# Nanobody substitutions at a helical site on a DUF4287 protein

An arginine sat among acidic and hydrophobic neighbours on the largely helical surface of the target, a bacterial DUF4287 domain-containing protein. A 123-residue nanobody was varied against this site, with each variant made from and compared with the best design so far, termed the reference. All structures and changes in binding were computed, and none was measured experimentally.

Target sequence: MATKPHGPASYFPSIEAKYGRTIDEWLSAMRDSGITAHKALVEWLKSEHAMGHGHATALAQYHLNPAKWAS

Starting nanobody: EVQLVESGGGVVQPGGSLRLSCAASGFTLSDYIMYWYRQAAGIERELIASIWRDGITGYVDSVKGRFTISRDNSENTMYLQMNSLRAEDTGLYYCAALRIKRLGGYFVLHFYWGQGTLVTVSS

In silico complex, binder last:
């Protein structure tokens, strides 16, 4: 079932455009970081990848609990 | 039509082993990030293991070292080998697949779920 995205996925087009990686590549990077705490993952994205807070929050939320935000 | 069907659940004693299967139809399992979730009574489903398109796996700390996720692409089936089972592992086990598609100026995210298979670890 295909639906329009809600929540964090609404940021995904601008994330790809601004940082030059696909969402799949970002998901893999977060997996490889080994970070599982939301705050730590957001700060890691901001510090290591110079990511804006809103974008970092969206990626972290989705990565840590994809079932909550997908449908 | 997309379907995920879990099997292999049952009743085991603490310290025992079970192997769960998740057969996929309607899509190629290796094209997606695949997950195992579990749900104890009265609790939200929790992610326990993942296997990614590149074959890299992930686990939560509570199952790391005891559970192994794998897949057989020729059978379009994912597995969860569960060893050293504990009472707290009791619950419904679900496989799931994450599909991300780009449509125009936005993304469509869909999470396909199986029906669940019950694992009971009783002392």
């Amino acid at each position: 079932m295909a639906t329009k995205p809600h929540g964090p996925a609404s940021y995904f087009p601008s994330i790809e455009a601004k940082y030059g990686r696909t969402i799949d590549e970002w998901l893999s990077a977060m997996r490889d970081s080994g970070i599982t705490a939301h705050k730590a993952l957001v700060e890691w994205l901001k510090s290591e990848h110079a990511m804006g807070h809103g974008h970092a929050t969206a990626l972290a939320q989705y990565h840590l609990n994809p079932a909550k935000w997908a449908s | 039509e997309v379907q995920l069907v879990e099997s292999g659940g049952g009743v085991v004693q603490p310290g025992g082993s079970l192997r769960l299967s998740c057969a996929a139809s309607g899509f190629t399992l290796s094209d997606y990030i695949m997950y195992w979730y579990r749900q104890a009574a009265g609790i939200e489903r929790e992610l326990i293991a993942s296997i990614w398109r590149d074959g890299i796996t992930g686990y939560v700390d509570s199952v790391k070292g005891r559970f192994t996720i794998s897949r057989d692409n020729s059978e379009n089936t994912m597995y969860l080998q569960m060893n050293s089972l504990r009472a707290e592992d009791t619950g419904l086990y679900y496989c799931a697949a994450l599909r991300i598609k780009r449509l125009g100026g936005y993304f469509v995210l869909h999470f396909y779920w199986g029906q669940g298979t019950l694992v009971t670890v009783s002392s």

Residues were numbered sequentially along each chain, without an antibody numbering scheme. In the starting model, the nanobody's CDR2 loop faced target D24, L27 and the arginine, R31, while CDR3 covered a patch around target F12 and Y62. CDR1 and framework residues met target P66 and A67.

## 1. Y35L, R53Y and Y106F

The variant combining Y35L, R53Y and Y106F was predicted to bind worse than the starting design. Originally, Y35 in CDR1 rested on target P66, R53 in CDR2 formed a salt bridge with target D24, and Y106 in CDR3 lay against target K4 and P5. The variant could not be placed reliably, and no single substitution could be blamed.

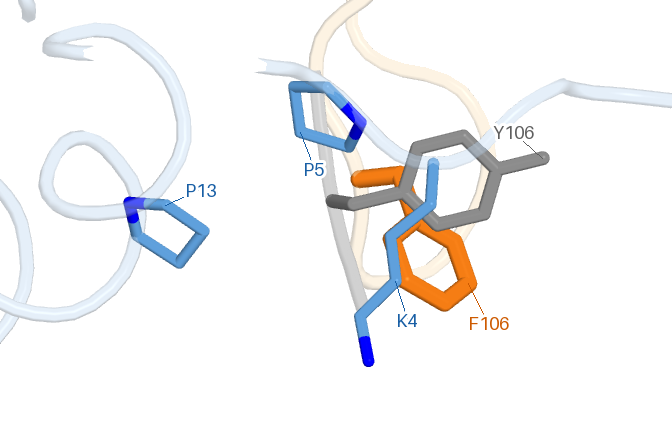
Y106F beside target K4, P5 and P13, with the old side chain in gray, the new one in orange and target residues in blue. Only one of the repeated predictions is pictured each time, with dashes for its possible hydrogen bonds; only those that persist from model to model count as bonds in the text.

## 2. W52D, L98S and L109P

Together, W52D, L98S and L109P were predicted to improve binding, and this variant became the reference. In CDR2, W52 had packed against target L27, R31 and H63; D52 instead formed a salt bridge with R31, while binder D54 lost its own. In CDR3, S98 only grazed target Y62, where leucine had packed. P109 kept most of its predecessor's contacts but left target F12, which binder I100 now reached. The new charge pairing and the repacked loop may both have helped.

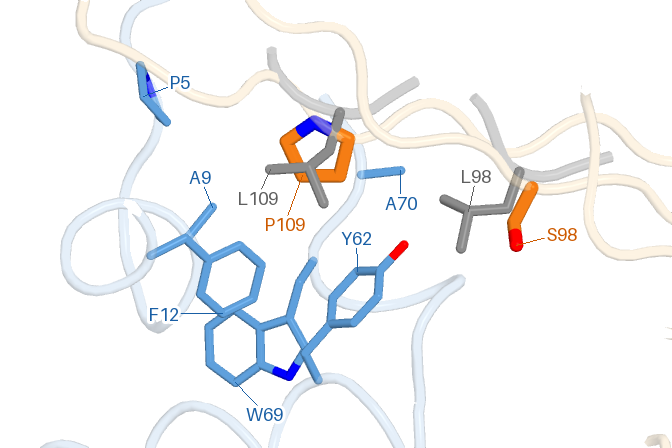
L109P and L98S near target A9, F12, Y62 and A70.

## 3. S98L

Restoring leucine through S98L was predicted to weaken binding greatly. Serine had scarcely met target Y62, yet the larger residue left the nanobody without a dependable pose. Since leucine had fitted in the starting design, the preference for serine probably depended on the substitutions that had accompanied it.

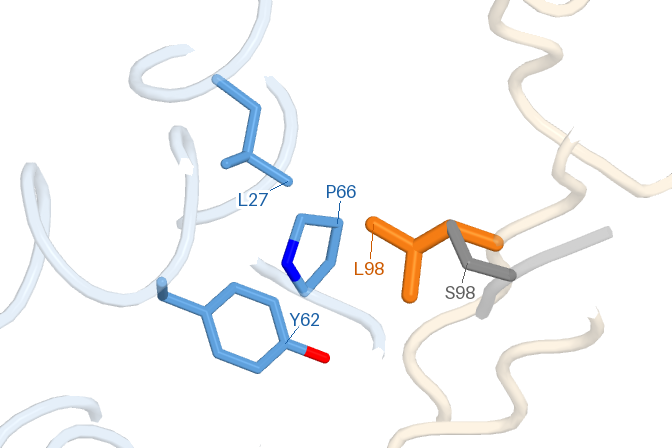
S98L with target L27, Y62 and P66.

## 4. F107D

F107D, in CDR3, was predicted to impair binding severely. The phenylalanine had nestled among target F12, P13, E16 and I23, whereas the variant had no well-defined placement. Aspartate presumably both removed hydrophobic packing and brought a negative charge close to E16.

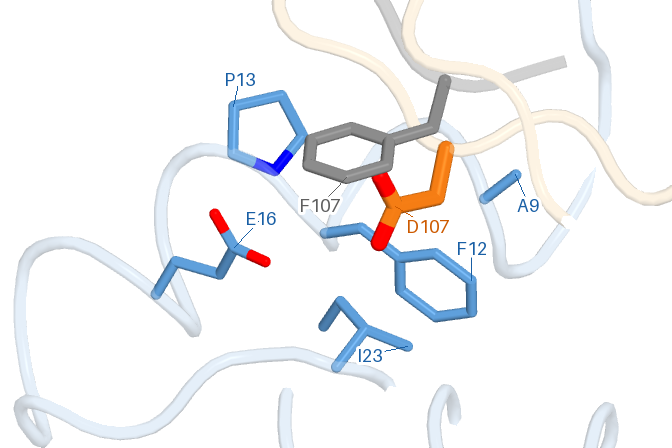
F107D, overlaid on the reference pose, among target F12, P13, E16 and I23.

## 5. F107K

With F107K, the nanobody was predicted to bind far worse. Lysine could in principle have paired with target E16, but no credible complex emerged. A complementary charge apparently could not replace the ring's packing against target F12, P13 and I23.

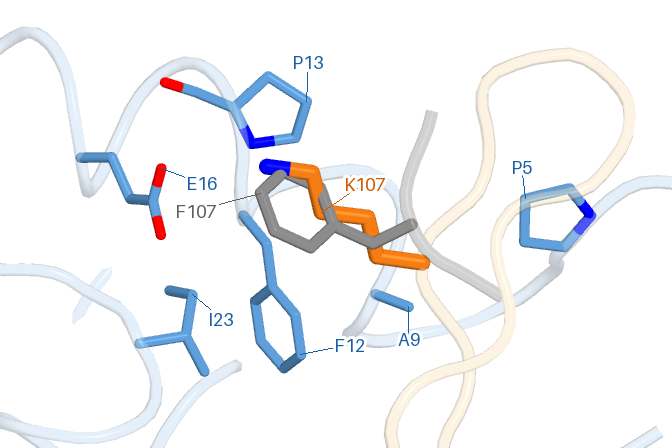
F107K, overlaid on the reference pose, among target F12, P13, E16 and I23.

## 6. F107W

The F107W substitution was predicted to weaken binding sharply. Although tryptophan preserved aromatic character, the pose was again uncertain. The patch around target F12 therefore seemed to select for size and shape too, with the larger indole fitting poorly.

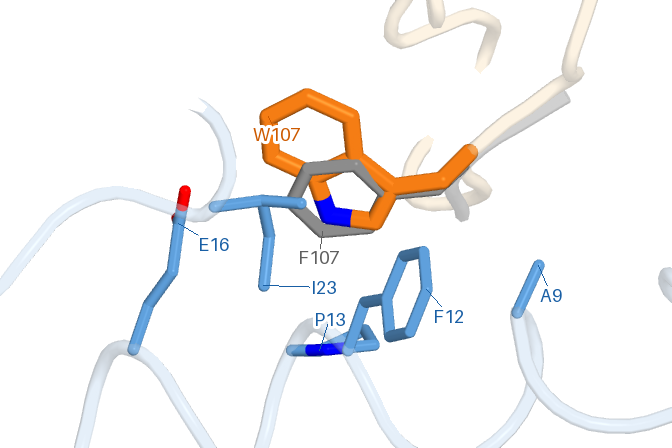
F107W with target A9, F12, P13, E16 and I23.

## 7. I56G, I100L and P109T

Combining I56G, I100L and P109T was predicted to impair binding. Glycine gave up most of the CDR2 isoleucine's packing on target R31. In CDR3, L100 stayed on target F12 but exchanged Y62 for I23, while T109 left target A9 and hydrogen-bonded to Y62. Gains elsewhere, including a restored salt bridge from binder D54 to R31, evidently did not compensate, although the individual effects remained unresolved.

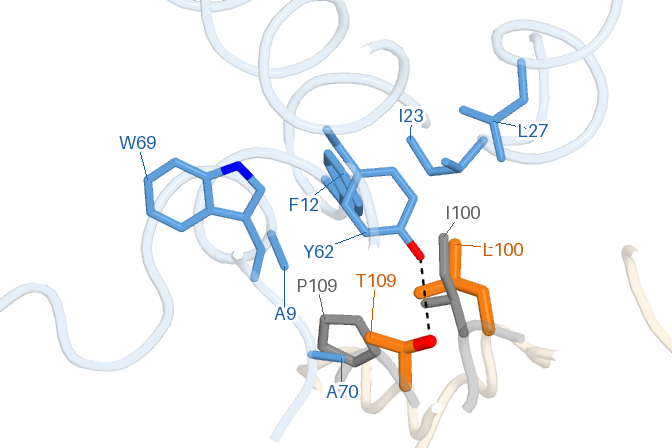
P109T and I100L near target A9, F12, I23 and Y62.

## 8. R53K

R53K, in CDR2, was predicted to strengthen binding greatly and was carried forward. Lysine retained the arginine's salt bridge to target D24, and the differences arose elsewhere. Binder S50 gained packing and a hydrogen bond with target R31, binder I56 reached target D32, and binder P109 lost its packing on target A70. The slimmer cation may have let CDR2 settle more closely along the helix.

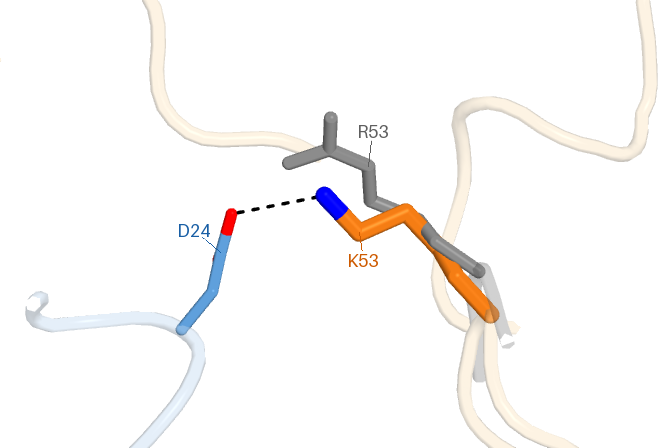
R53K beside target D24.

## 9. D54W

The D54W variant was predicted to bind better and became the next reference. The CDR2 aspartate no longer had a consistent partner, whereas tryptophan lay across target D24, E25 and S28. Added packing and the removal of a negative charge near acidic residues plausibly outweighed the loss of a backbone hydrogen bond between binder P109 and target S71.

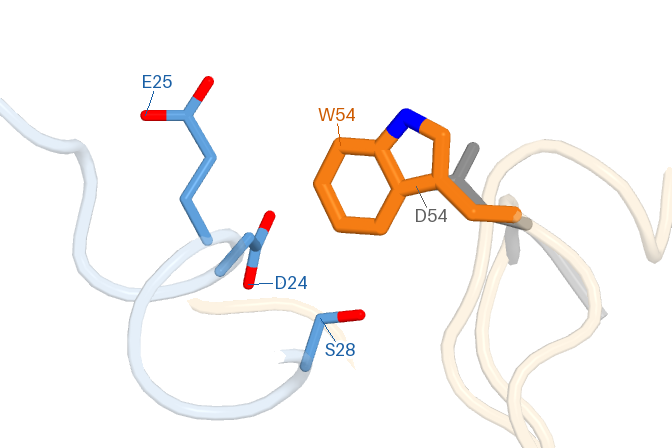
D54W with target D24, E25 and S28.

## 10. I33K

In CDR1, I33K was predicted to impair binding markedly. Isoleucine had only brushed target D24, L27 and R31, but with lysine the complex could not be modelled convincingly. A long, charged side chain may have been hard to accommodate beside hydrophobic L27 and positive R31.

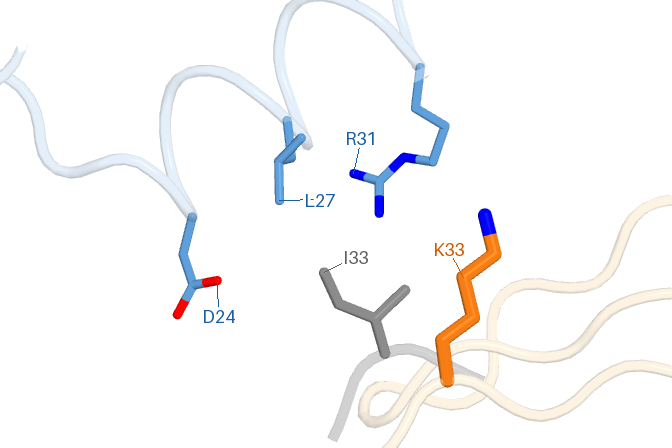
I33K near target D24, L27 and R31.

## 11. G105V

G105V was predicted to leave binding essentially unchanged, and the reference kept its glycine. Both residues made only glancing contact with target P13, suggesting that this CDR3 position had room for a side chain but offered it little to grip.

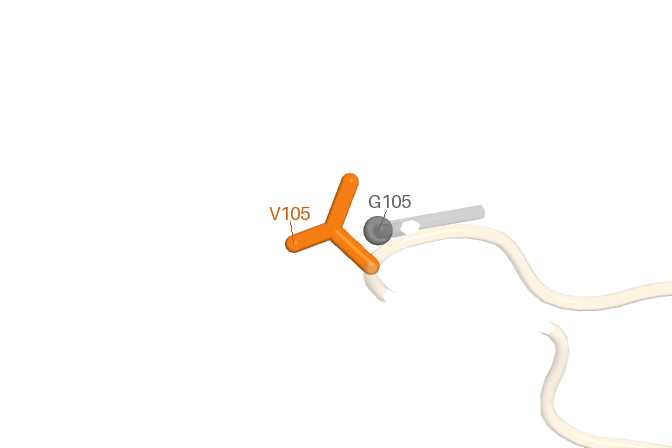
G105V, with no target residue near enough to be drawn.

## 12. I33R, I51L and R102Y

A variant carrying I33R, I51L and R102Y was predicted to bind much worse. Unlike the lightly touching isoleucine, R33 formed a salt bridge with target D24, packed on L27 and hydrogen-bonded to S28. However, L51 in CDR2 lost a marginal contact with target R31, and Y102 in CDR3 lost the salt bridge to target E16. That broken bridge was a plausible cost, as was a cation at position 33, but the variant did not separate them.

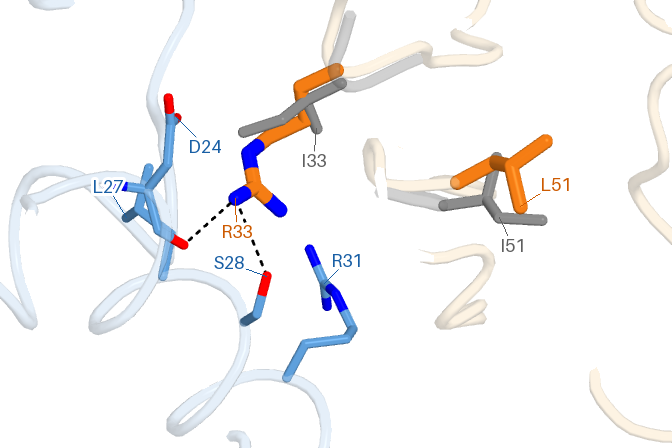
I33R and I51L with target D24, L27, S28 and R31.

## 13. D52N

D52N was predicted to weaken binding. Asparagine kept the hydrogen bond from CDR2 to target S28 but lost both the salt bridge and the packing with target R31. Because the two side chains are nearly the same size, the comparison pointed to the negative charge as the useful feature.

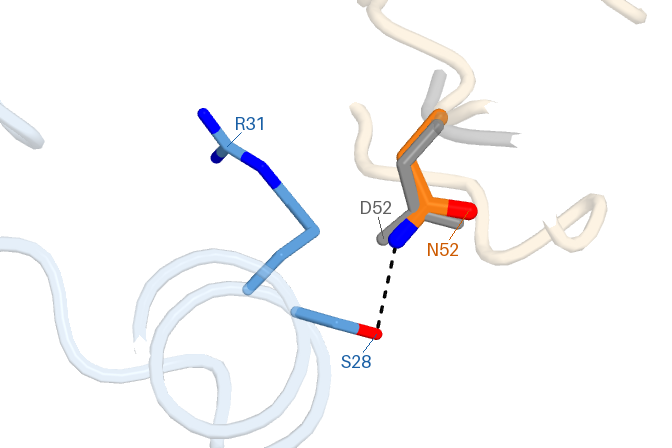
D52N beside target S28 and R31.

## 14. Y35I

The CDR1 substitution Y35I was predicted to impair binding substantially. Tyrosine had packed on target P66, which isoleucine hardly reached, although binder L47 picked up a contact there. Aromatic rings often stack well against proline, and a shorter, branched side chain probably could not reproduce that fit.

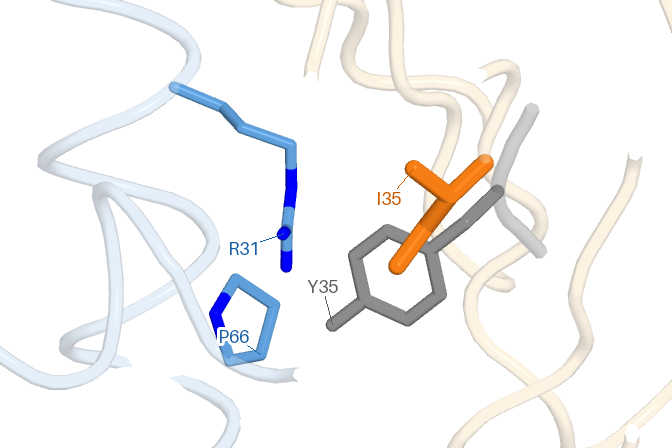
Y35I with target R31 and P66.

## 15. S50R

With S50R in CDR2, the design was predicted to bind far worse. Arginine still packed against target R31, but the serine's hydrogen bond disappeared, as did the contact between binder W113 and target A67. Crowding and repulsion between the arginines were both likely contributors.

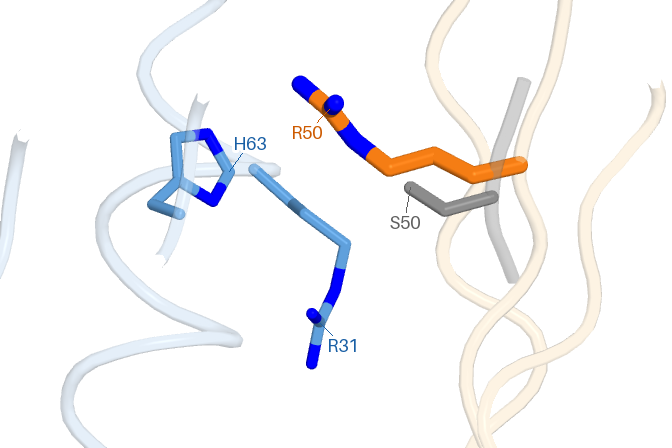
S50R near target R31 and H63.

## 16. S50L, I51Q and I56Y

Made together in CDR2, S50L, I51Q and I56Y were predicted to weaken binding greatly. In the reference, S50 hydrogen-bonded to target R31, I51 skimmed it, and I56 packed on both it and target D32. The variant gave no trustworthy pose, so its contacts could not explain the result, though added bulk around R31 was one possibility.

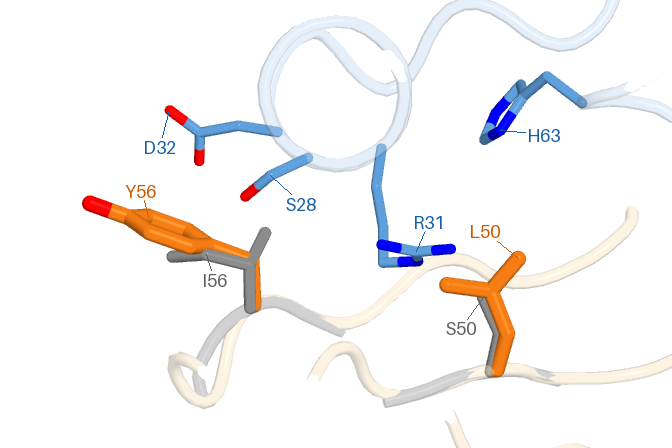
I56Y and S50L, overlaid on the reference pose, near target S28, R31, D32 and H63.

## The final design and the preferences of the site

The best design was variant 9, which carried W52D, R53K, D54W, L98S and L109P. It was predicted to bind far better than the starting nanobody, and its interface was modelled with confidence.

Final nanobody: EVQLVESGGGVVQPGGSLRLSCAASGFTLSDYIMYWYRQAAGIERELIASIDKWGITGYVDSVKGRFTISRDNSENTMYLQMNSLRAEDTGLYYCAASRIKRLGGYFVPHFYWGQGTLVTVSS

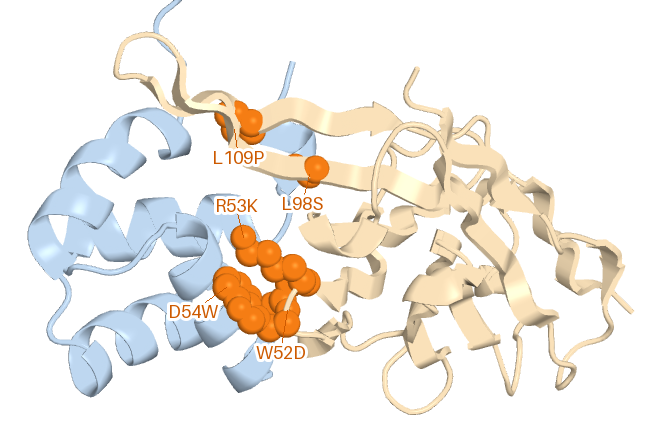
The final complex, with the target in pale blue, the nanobody in pale orange and side chains that differ from the start as orange spheres.

Along the target helix from D24 to D32, the predictions favored a CDR2 matched to the local charges. Target R31 was best served by aspartate at binder position 52, a small hydrogen-bonding serine at 50 and isoleucine packing from 56. The acidic end of that stretch suited lysine over arginine at 53, and tryptophan over aspartate at 54.

On the hydrophobic patch around target F12, I23 and Y62, the favored CDR3 had phenylalanine at 107, supported by I100 and P109, with serine at 98 and R102 paired with target E16. Target P66 was best met by a tyrosine ring at binder position 35, with binder Y37, F111 and W113 covering the adjacent A67.

The predictions argued against charge or extra bulk at binder position 107, cations at 33 or 50, neutralizing D52, replacing the ring at 35 with an aliphatic side chain, and returning leucine to 98 in the remodelled loop. Even positions that scarcely touched the target, such as 33 and 98, could strongly affect predicted binding.